# Mutating a minibinder against DNA gyrase subunit A

The target is DNA gyrase subunit A from Nocardioides sp. 616.

Target sequence, possibly a single domain: MRDRDSEISASAQLQLARDELLVVEAVEAAASNAHGVLDVLLTSSDAESAVEALQEQFGLTQIQAHVVMDMQFRRVTQIERRKFRERCEALIERIRDIEAQTHRS

Starting binder sequence: MKEEKNRLAEEIKRIVWDEMKGSDTRGEVLAALDEIVEYAKDGRELYFRAISQFLQLVDDEEMYERLLERVRKLI

In silico complex, binder last:
């Protein structure tokens, strides 16, 4: 209670980490299945249809489908895929650490 | 909605100009933001797509983290 400002800061840190994870998970998943993503794009009539198909076929949110639509091809190389996977793992650990600091589960 | 989105876009671009001074990729990030602003439905979509561009275009870890922190404060 006397650390109300610290608790609010921890809540803000958690929200930021969750926002970043939403993005990084989508990029990592798409890079790991680039053939499937490309198939969706090549068979869609336009960007809006592709966004819908990505949500349905990859279980992405609408925001995540847009993130995938914005990806650069250079991000699907082996080094970049490993970078994204490692960042996902780091963010998951970061969130776990923040949650542990605020209470026991 | 359009005014709130446009104000957010201007604030994000200001942060990019400030944090990415001297970076070879600043122009590319700003160009990506201009395209996103044109097509994004609202500020929420703009925000997530903007931080996605930071993730994909900004290699400097400290620069990337500062961009995320400052942009998050806008919302």
């Amino acid at each position: 209670m006397r650390d109300r400002d610290s608790e609010i800061s921890a809540s803000a840190q958690l929200q930021l980490a969750r926002d970043e994870l939403l993005v990084v998970e989508a990029v990592e998943a798409a890079a790991s299945n680039a053939h499937g993503v490309l198939d969706v794009l090549l068979t869609s009539s336009d960007a809006e249809s592709a966004v819908e198909a990505l949500q349905e076929q990859f279980g992405l949110t609408q925001i995540q489908a847009h993130v995938v639509m914005d990806m650069q091809f250079r991000r699907v190389t082996q080094i970049e895929r490993r970078k994204f996977r490692e960042r996902c793992e780091a963010l998951i650990e970061r969130i776990r650490d923040i949650e542990a600091q605020t209470h026991r589960s | 909605m359009k005014e709130e989105k446009n104000r957010l876009a201007e604030e994000i671009k200001r942060i990019v100009w400030d944090e990415m001074k001297g970076s070879d990729t600043r122009g590319e990030v700003l160009a990506a933001l201009d395209e996103i602003v044109e097509y994004a439905k609202d500020g929420r979509e703009l925000y997530f797509r903007a931080i996605s561009q930071f993730l994909q275009l900004v290699d400097d870890e400290e620069m990337y983290e500062r961009l995320l922190e400052r942009v998050r404060k806008l919302i």

All structures and outcomes here are computed predictions, plausible but untested by experiment.

## Round 1: Y47W+E69F

With Y47W+E69F, the binder ranks worse than the starting design, our first baseline. On helix 3, tryptophan preserves tyrosine's packing and hydrogen bonding with target D19 and also reaches target L16. On helix 4, F69 meets target I8, while binder R72 loses its salt bridge to target D19. The added aromatic bulk brings no net benefit, though neither mutation can be blamed individually.

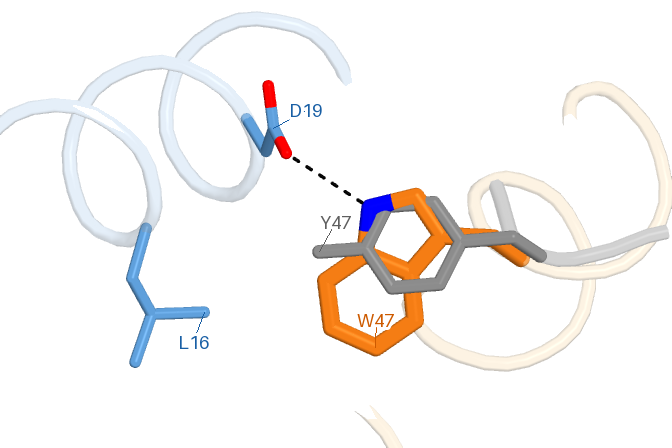
Y47W beside target L16 and D19, with the old side chain gray, the new one orange and target residues blue. These views use one predicted model apiece and draw its polar contacts as dashes; some don't hold up in repeat predictions, and the text doesn't count them.

## Round 2: R44F+F48N

Predicted affinity decreases sharply with R44F+F48N, both on helix 3. In the baseline, R44 grazes target I63, and F48 lies against target D19, L22 and I63. The mutant cannot be placed reliably on the target. Putting polar asparagine on a largely hydrophobic patch is a plausible cause, but R44F may contribute.

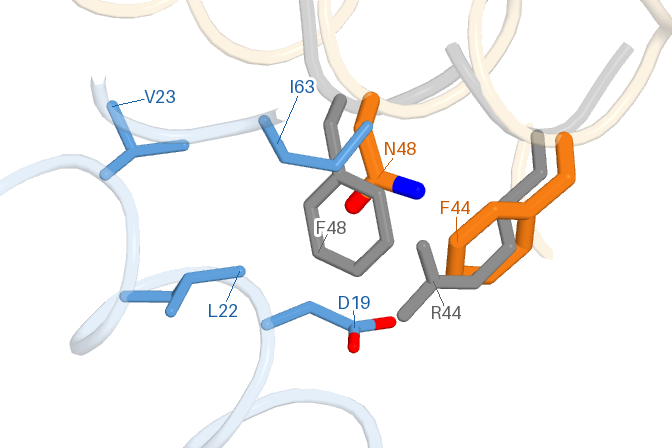
R44F+F48N with target D19, L22, V23 and I63.

## Round 3: F48L

F48L alone ranks far worse. Leucine still touches target D19 and I63 but trades L22 for V23, and several neighboring contacts shift. Hydrophobicity alone seems insufficient here: the patch probably suits the reach and flat face of an aromatic ring.

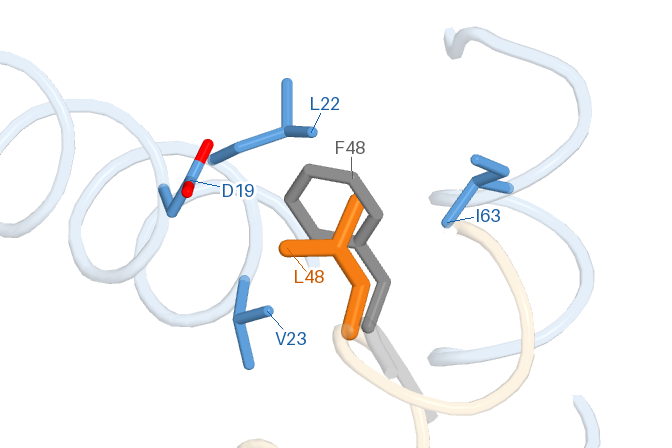
F48L among target D19, L22, V23 and I63.

## Round 4: K41M+R49K

Predicted binding is greatly reduced by K41M+R49K. Methionine removes the hydrogen bond from binder loop residue K41 to target Q62. On helix 3, K49 keeps the salt bridge to target D70 but loses arginine's packing against target H66, perhaps because lysine lacks the flat guanidinium group. Either loss could matter.

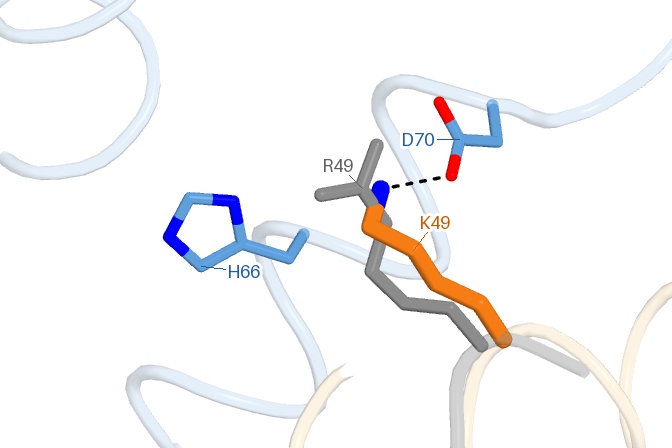
R49K near target H66 and D70.

## Round 5: E45Y+E69W

E45Y+E69W lowers predicted affinity. On helix 3, Y45 retains glutamate's contacts with target I63 and H66 and adds packing and a hydrogen bond with Q62. Where binder E69 only skims target L16, tryptophan spreads over target I8, A12, Q13 and L16. Binder I51 loses contact with target D19, but changes that are mostly gains do not readily explain the decline.

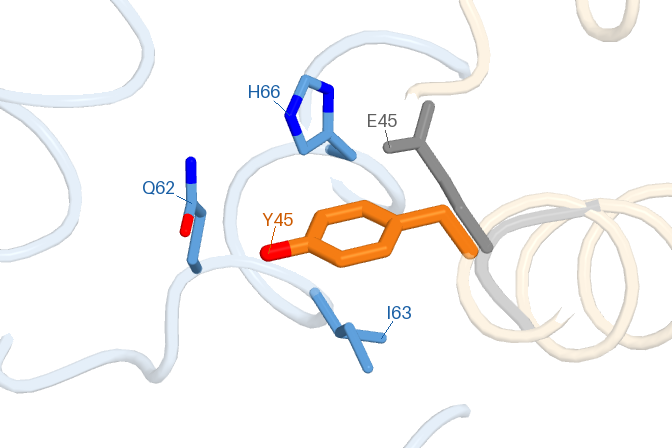
E45Y with target Q62, I63 and H66.

## Round 6: R72S

R72S increases predicted affinity and becomes the baseline. This helix 4 position stays against target L16 but gives up a hydrogen bond to target Q15 and a salt bridge to target D19. Binder E69 now meets target I8. The contacts offer no clear explanation, although exposed polar interactions may barely repay the cost of desolvating and immobilizing an arginine.

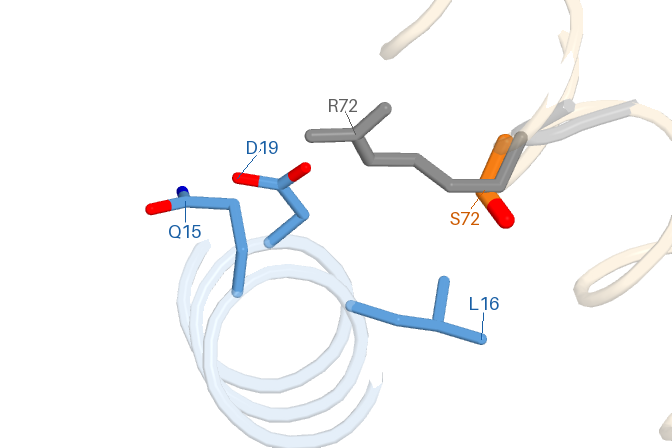
R72S beside target Q15, L16 and D19.

## Round 7: E45S+K73Y

The pair E45S+K73Y ranks worse than the new baseline. Binder E45 rests against target H66, whereas the shorter serine only brushes target I63. On helix 4, Y73 loses lysine's faint contact with target E7 and I8. Lost packing at H66 is a reasonable suspect, but the mutations are not separated.

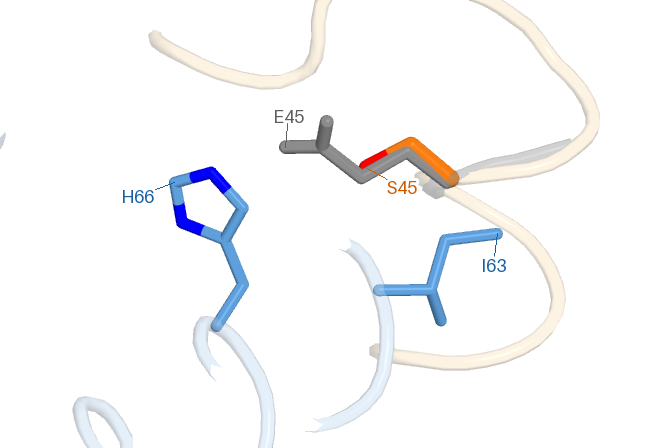
E45S near target I63 and H66.

## Round 8: I36F

Predicted affinity is much lower with I36F. On helix 2, isoleucine hardly reaches target D70, while phenylalanine presses against it. Binder L55 shifts from target V27 toward R87, and binder E65 loses its salt bridge to that arginine. The ring may crowd a carboxylate that prefers polar surroundings and disturb the wider fit.

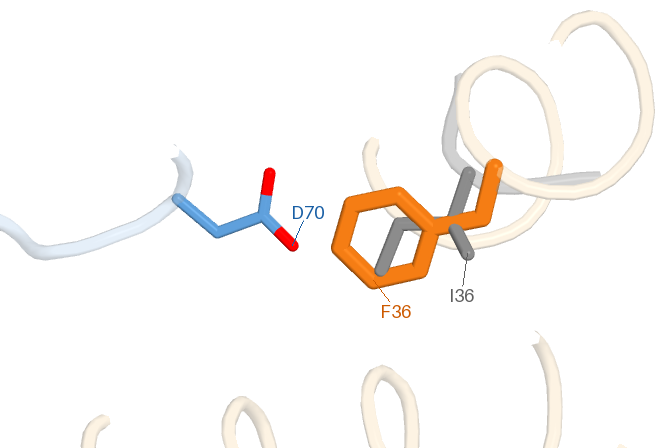
I36F next to target D70.

## Round 9: Y47F

Y47F strongly reduces predicted binding. The ring still lies against target D19, but without the hydroxyl it cannot hydrogen bond to it. Binder E69 also leaves target I8. Because the mutation removes only the hydroxyl, it suggests that a donor facing this aspartate is important.

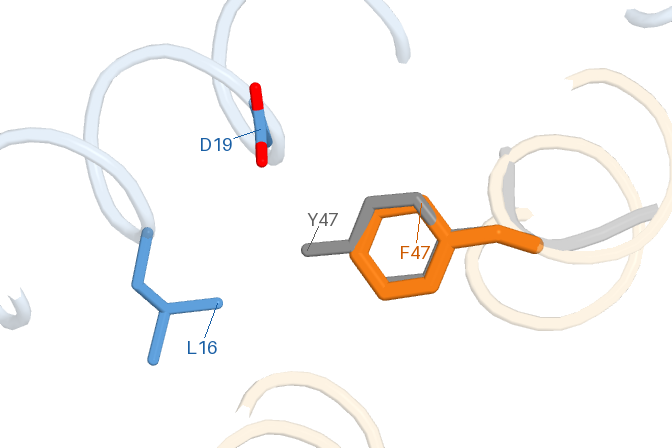
Y47F with target L16 and D19.

## Round 10: E69R+K73Q

Predicted binding is essentially unchanged by E69R+K73Q, so the baseline stands. Binder position 69 exchanges packing against target I8 for a salt bridge with target E7, and Q73, like lysine, makes only glancing contact. These interactions may be of similar worth, or simply minor.

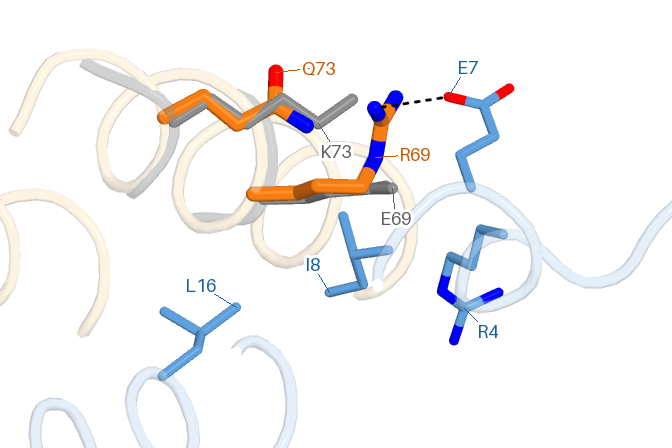
E69R+K73Q with target R4, E7, I8 and L16.

## Round 11: S52G+Q56M

S52G+Q56M, on helix 3, ranks better and is carried forward. Methionine gives up glutamine's hydrogen bond to the target Q72 backbone but extends its packing from target M71 and R75 to V27 and Q72. Its own backbone still hydrogen bonds to target R75.

G52 loses most of serine's contact with target V67, and binder Q53 gains hydrogen bonds to target Q72 and the D70 backbone. Flexible methionine may suit this partly hydrophobic site, and glycine may make room, but the credit belongs to the pair.

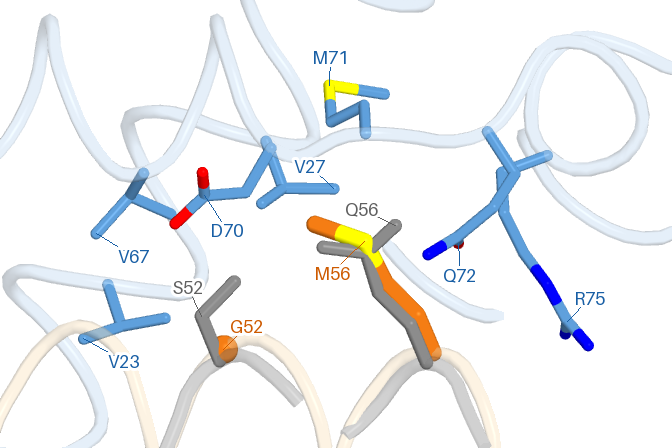
S52G+Q56M among target V27, V67, D70, M71, Q72 and R75.

## Round 12: S72Q

S72Q ranks about level with the baseline and is not kept. Glutamine touches target L16 just as serine does, and its longer side chain finds no additional partner.

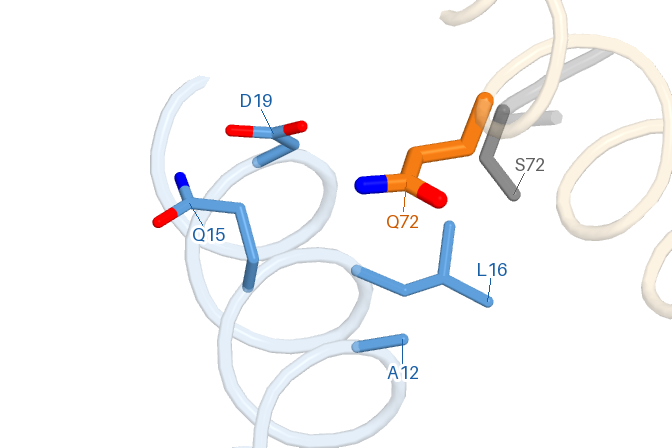
S72Q near target A12, Q15, L16 and D19.

## Round 13: R44M+R49S

Predicted affinity decreases with R44M+R49S. Binder R44 lies against target I63 in this baseline, but methionine finds no lasting contact. S49 loses both the packing against target H66 and the salt bridge to target D70. Farther away, binder M56 leaves target V27, and binder D59 loses its salt bridge to target R75. These losses plausibly add up, with each mutation's share unknown.

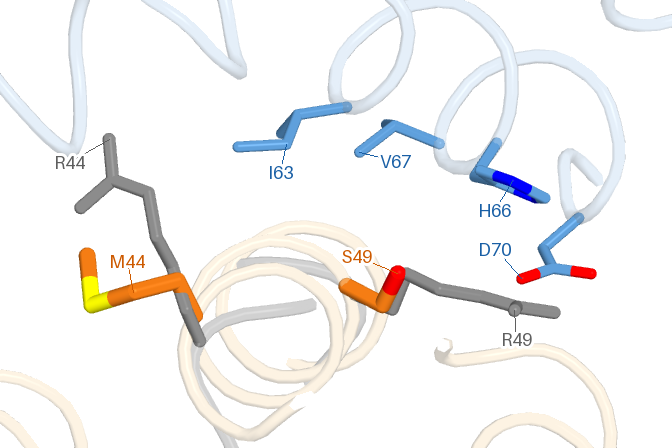
R44M+R49S with target I63, H66, V67 and D70.

## Round 14: E3A+L57Y

Predicted binding is improved by E3A+L57Y, and both join the baseline. On helix 3, leucine only grazes target Q72 and R75, whereas tyrosine settles against Q72, although binder Q53 loses its hydrogen bonds to the target. Binder loop position 3 has no stable target contact in either form. Tyrosine is thus the likelier contributor, but an indirect effect of E3A remains possible.

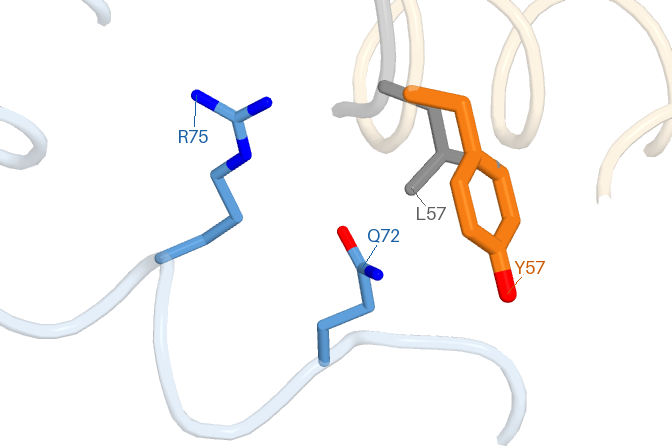
L57Y beside target Q72 and R75.

## Round 15: S72Q+K73A

S72Q+K73A leaves predicted affinity about the same and is set aside. Binder position 72 keeps its contact with target L16, and neither lysine nor alanine at 73 engages the target steadily. This end of helix 4 appears fairly tolerant.

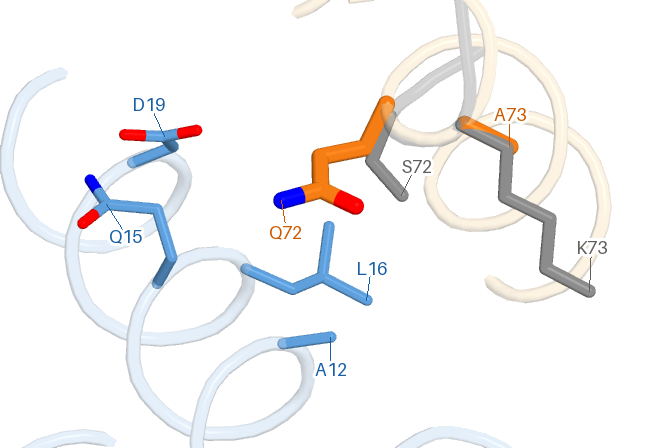
S72Q+K73A with target A12, Q15, L16 and D19.

## Round 16: R14Q

With R14Q, predicted binding is effectively unchanged, and the baseline stays. Neither residue at this helix 1 position makes lasting contact with the target, consistent with the neutral result.

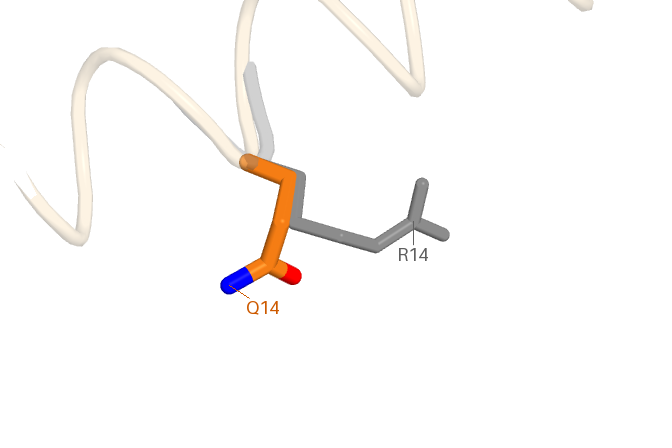
R14Q, with no target residue close enough to draw.

## Round 17: L55Y+E61F

L55Y+E61F ranks worse. On helix 3, leucine fits against hydrophobic target V24, V27 and F84. Tyrosine keeps V24 and F84 but trades V27 for target R87. On helix 4, F61 also leans on R87, which glutamate scarcely touches. A larger, more polar side chain may fit the leucine's site poorly, though removing a negative charge near R87 could also cost.

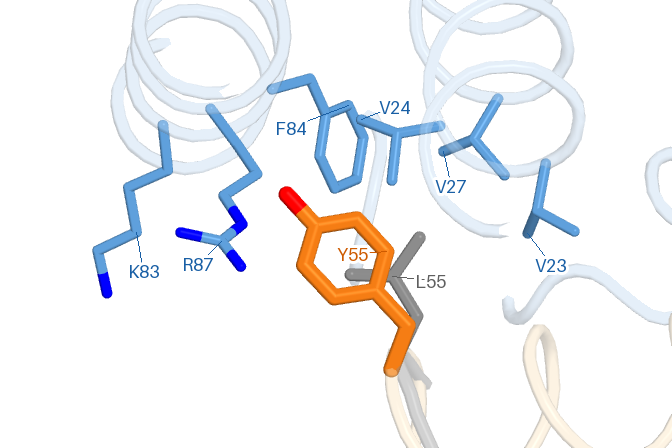
L55Y among target V24, V27, F84 and R87.

## Round 18: V58I+S72Q

Predicted affinity holds roughly steady with V58I+S72Q, which is not adopted. In the binder loop, isoleucine just reaches target R75, where valine has no stable contact, and Q72 again preserves packing against target L16. Binder D59 approaches target E80 as binder E65 leaves target E20, so one repulsion may replace another.

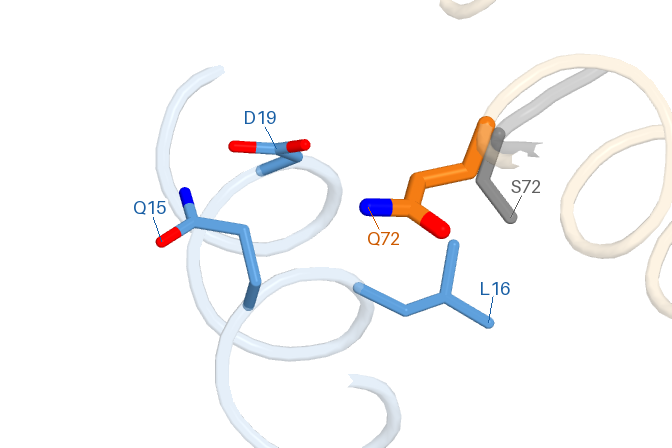
S72Q beside target Q15, L16 and D19.

## The final design: E3A+S52G+Q56M+L57Y+R72S

The best design is the baseline from round 14. It ranks far better than the start, and its interface is predicted with confidence.

Final binder sequence: MKAEKNRLAEEIKRIVWDEMKGSDTRGEVLAALDEIVEYAKDGRELYFRAIGQFLMYVDDEEMYERLLERVSKLI

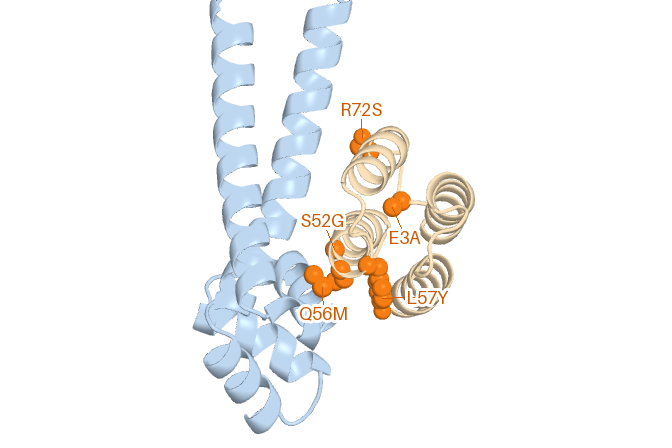
The final complex, with the target pale blue, the binder pale orange and side chains that differ from the start as orange spheres.

## What this target wants from a binder

The predictions favor an interface carried by binder helix 3. It needs a hydrogen-bonding ring at Y47 for target D19, an aromatic F48 against target L22, V23 and I63, and aliphatic I51 and L55 over target V23, V24, V27 and F84. Binder R49 supplies both packing against target H66 and a charge for D70, while M56 and Y57 cover the region around target Q72. The evidence for binder positions 49, 55, 56 and 57 comes from paired mutations, and that for 51 from contacts alone.

Around this core, binder Y64 and L68 meet target E20, and binder D59 and E65 pair with target R75 and R87, respectively. At binder position 72, neutral serine or glutamine is favored over arginine.

The predictions argue against removing the binder's Y47 hydroxyl, shrinking F48 or placing phenylalanine at 36, and less directly against replacing E45, R49 or L55. Extra contact is not enough in itself: both designs with an aromatic residue at binder position 69 touch more of the target there, yet rank worse.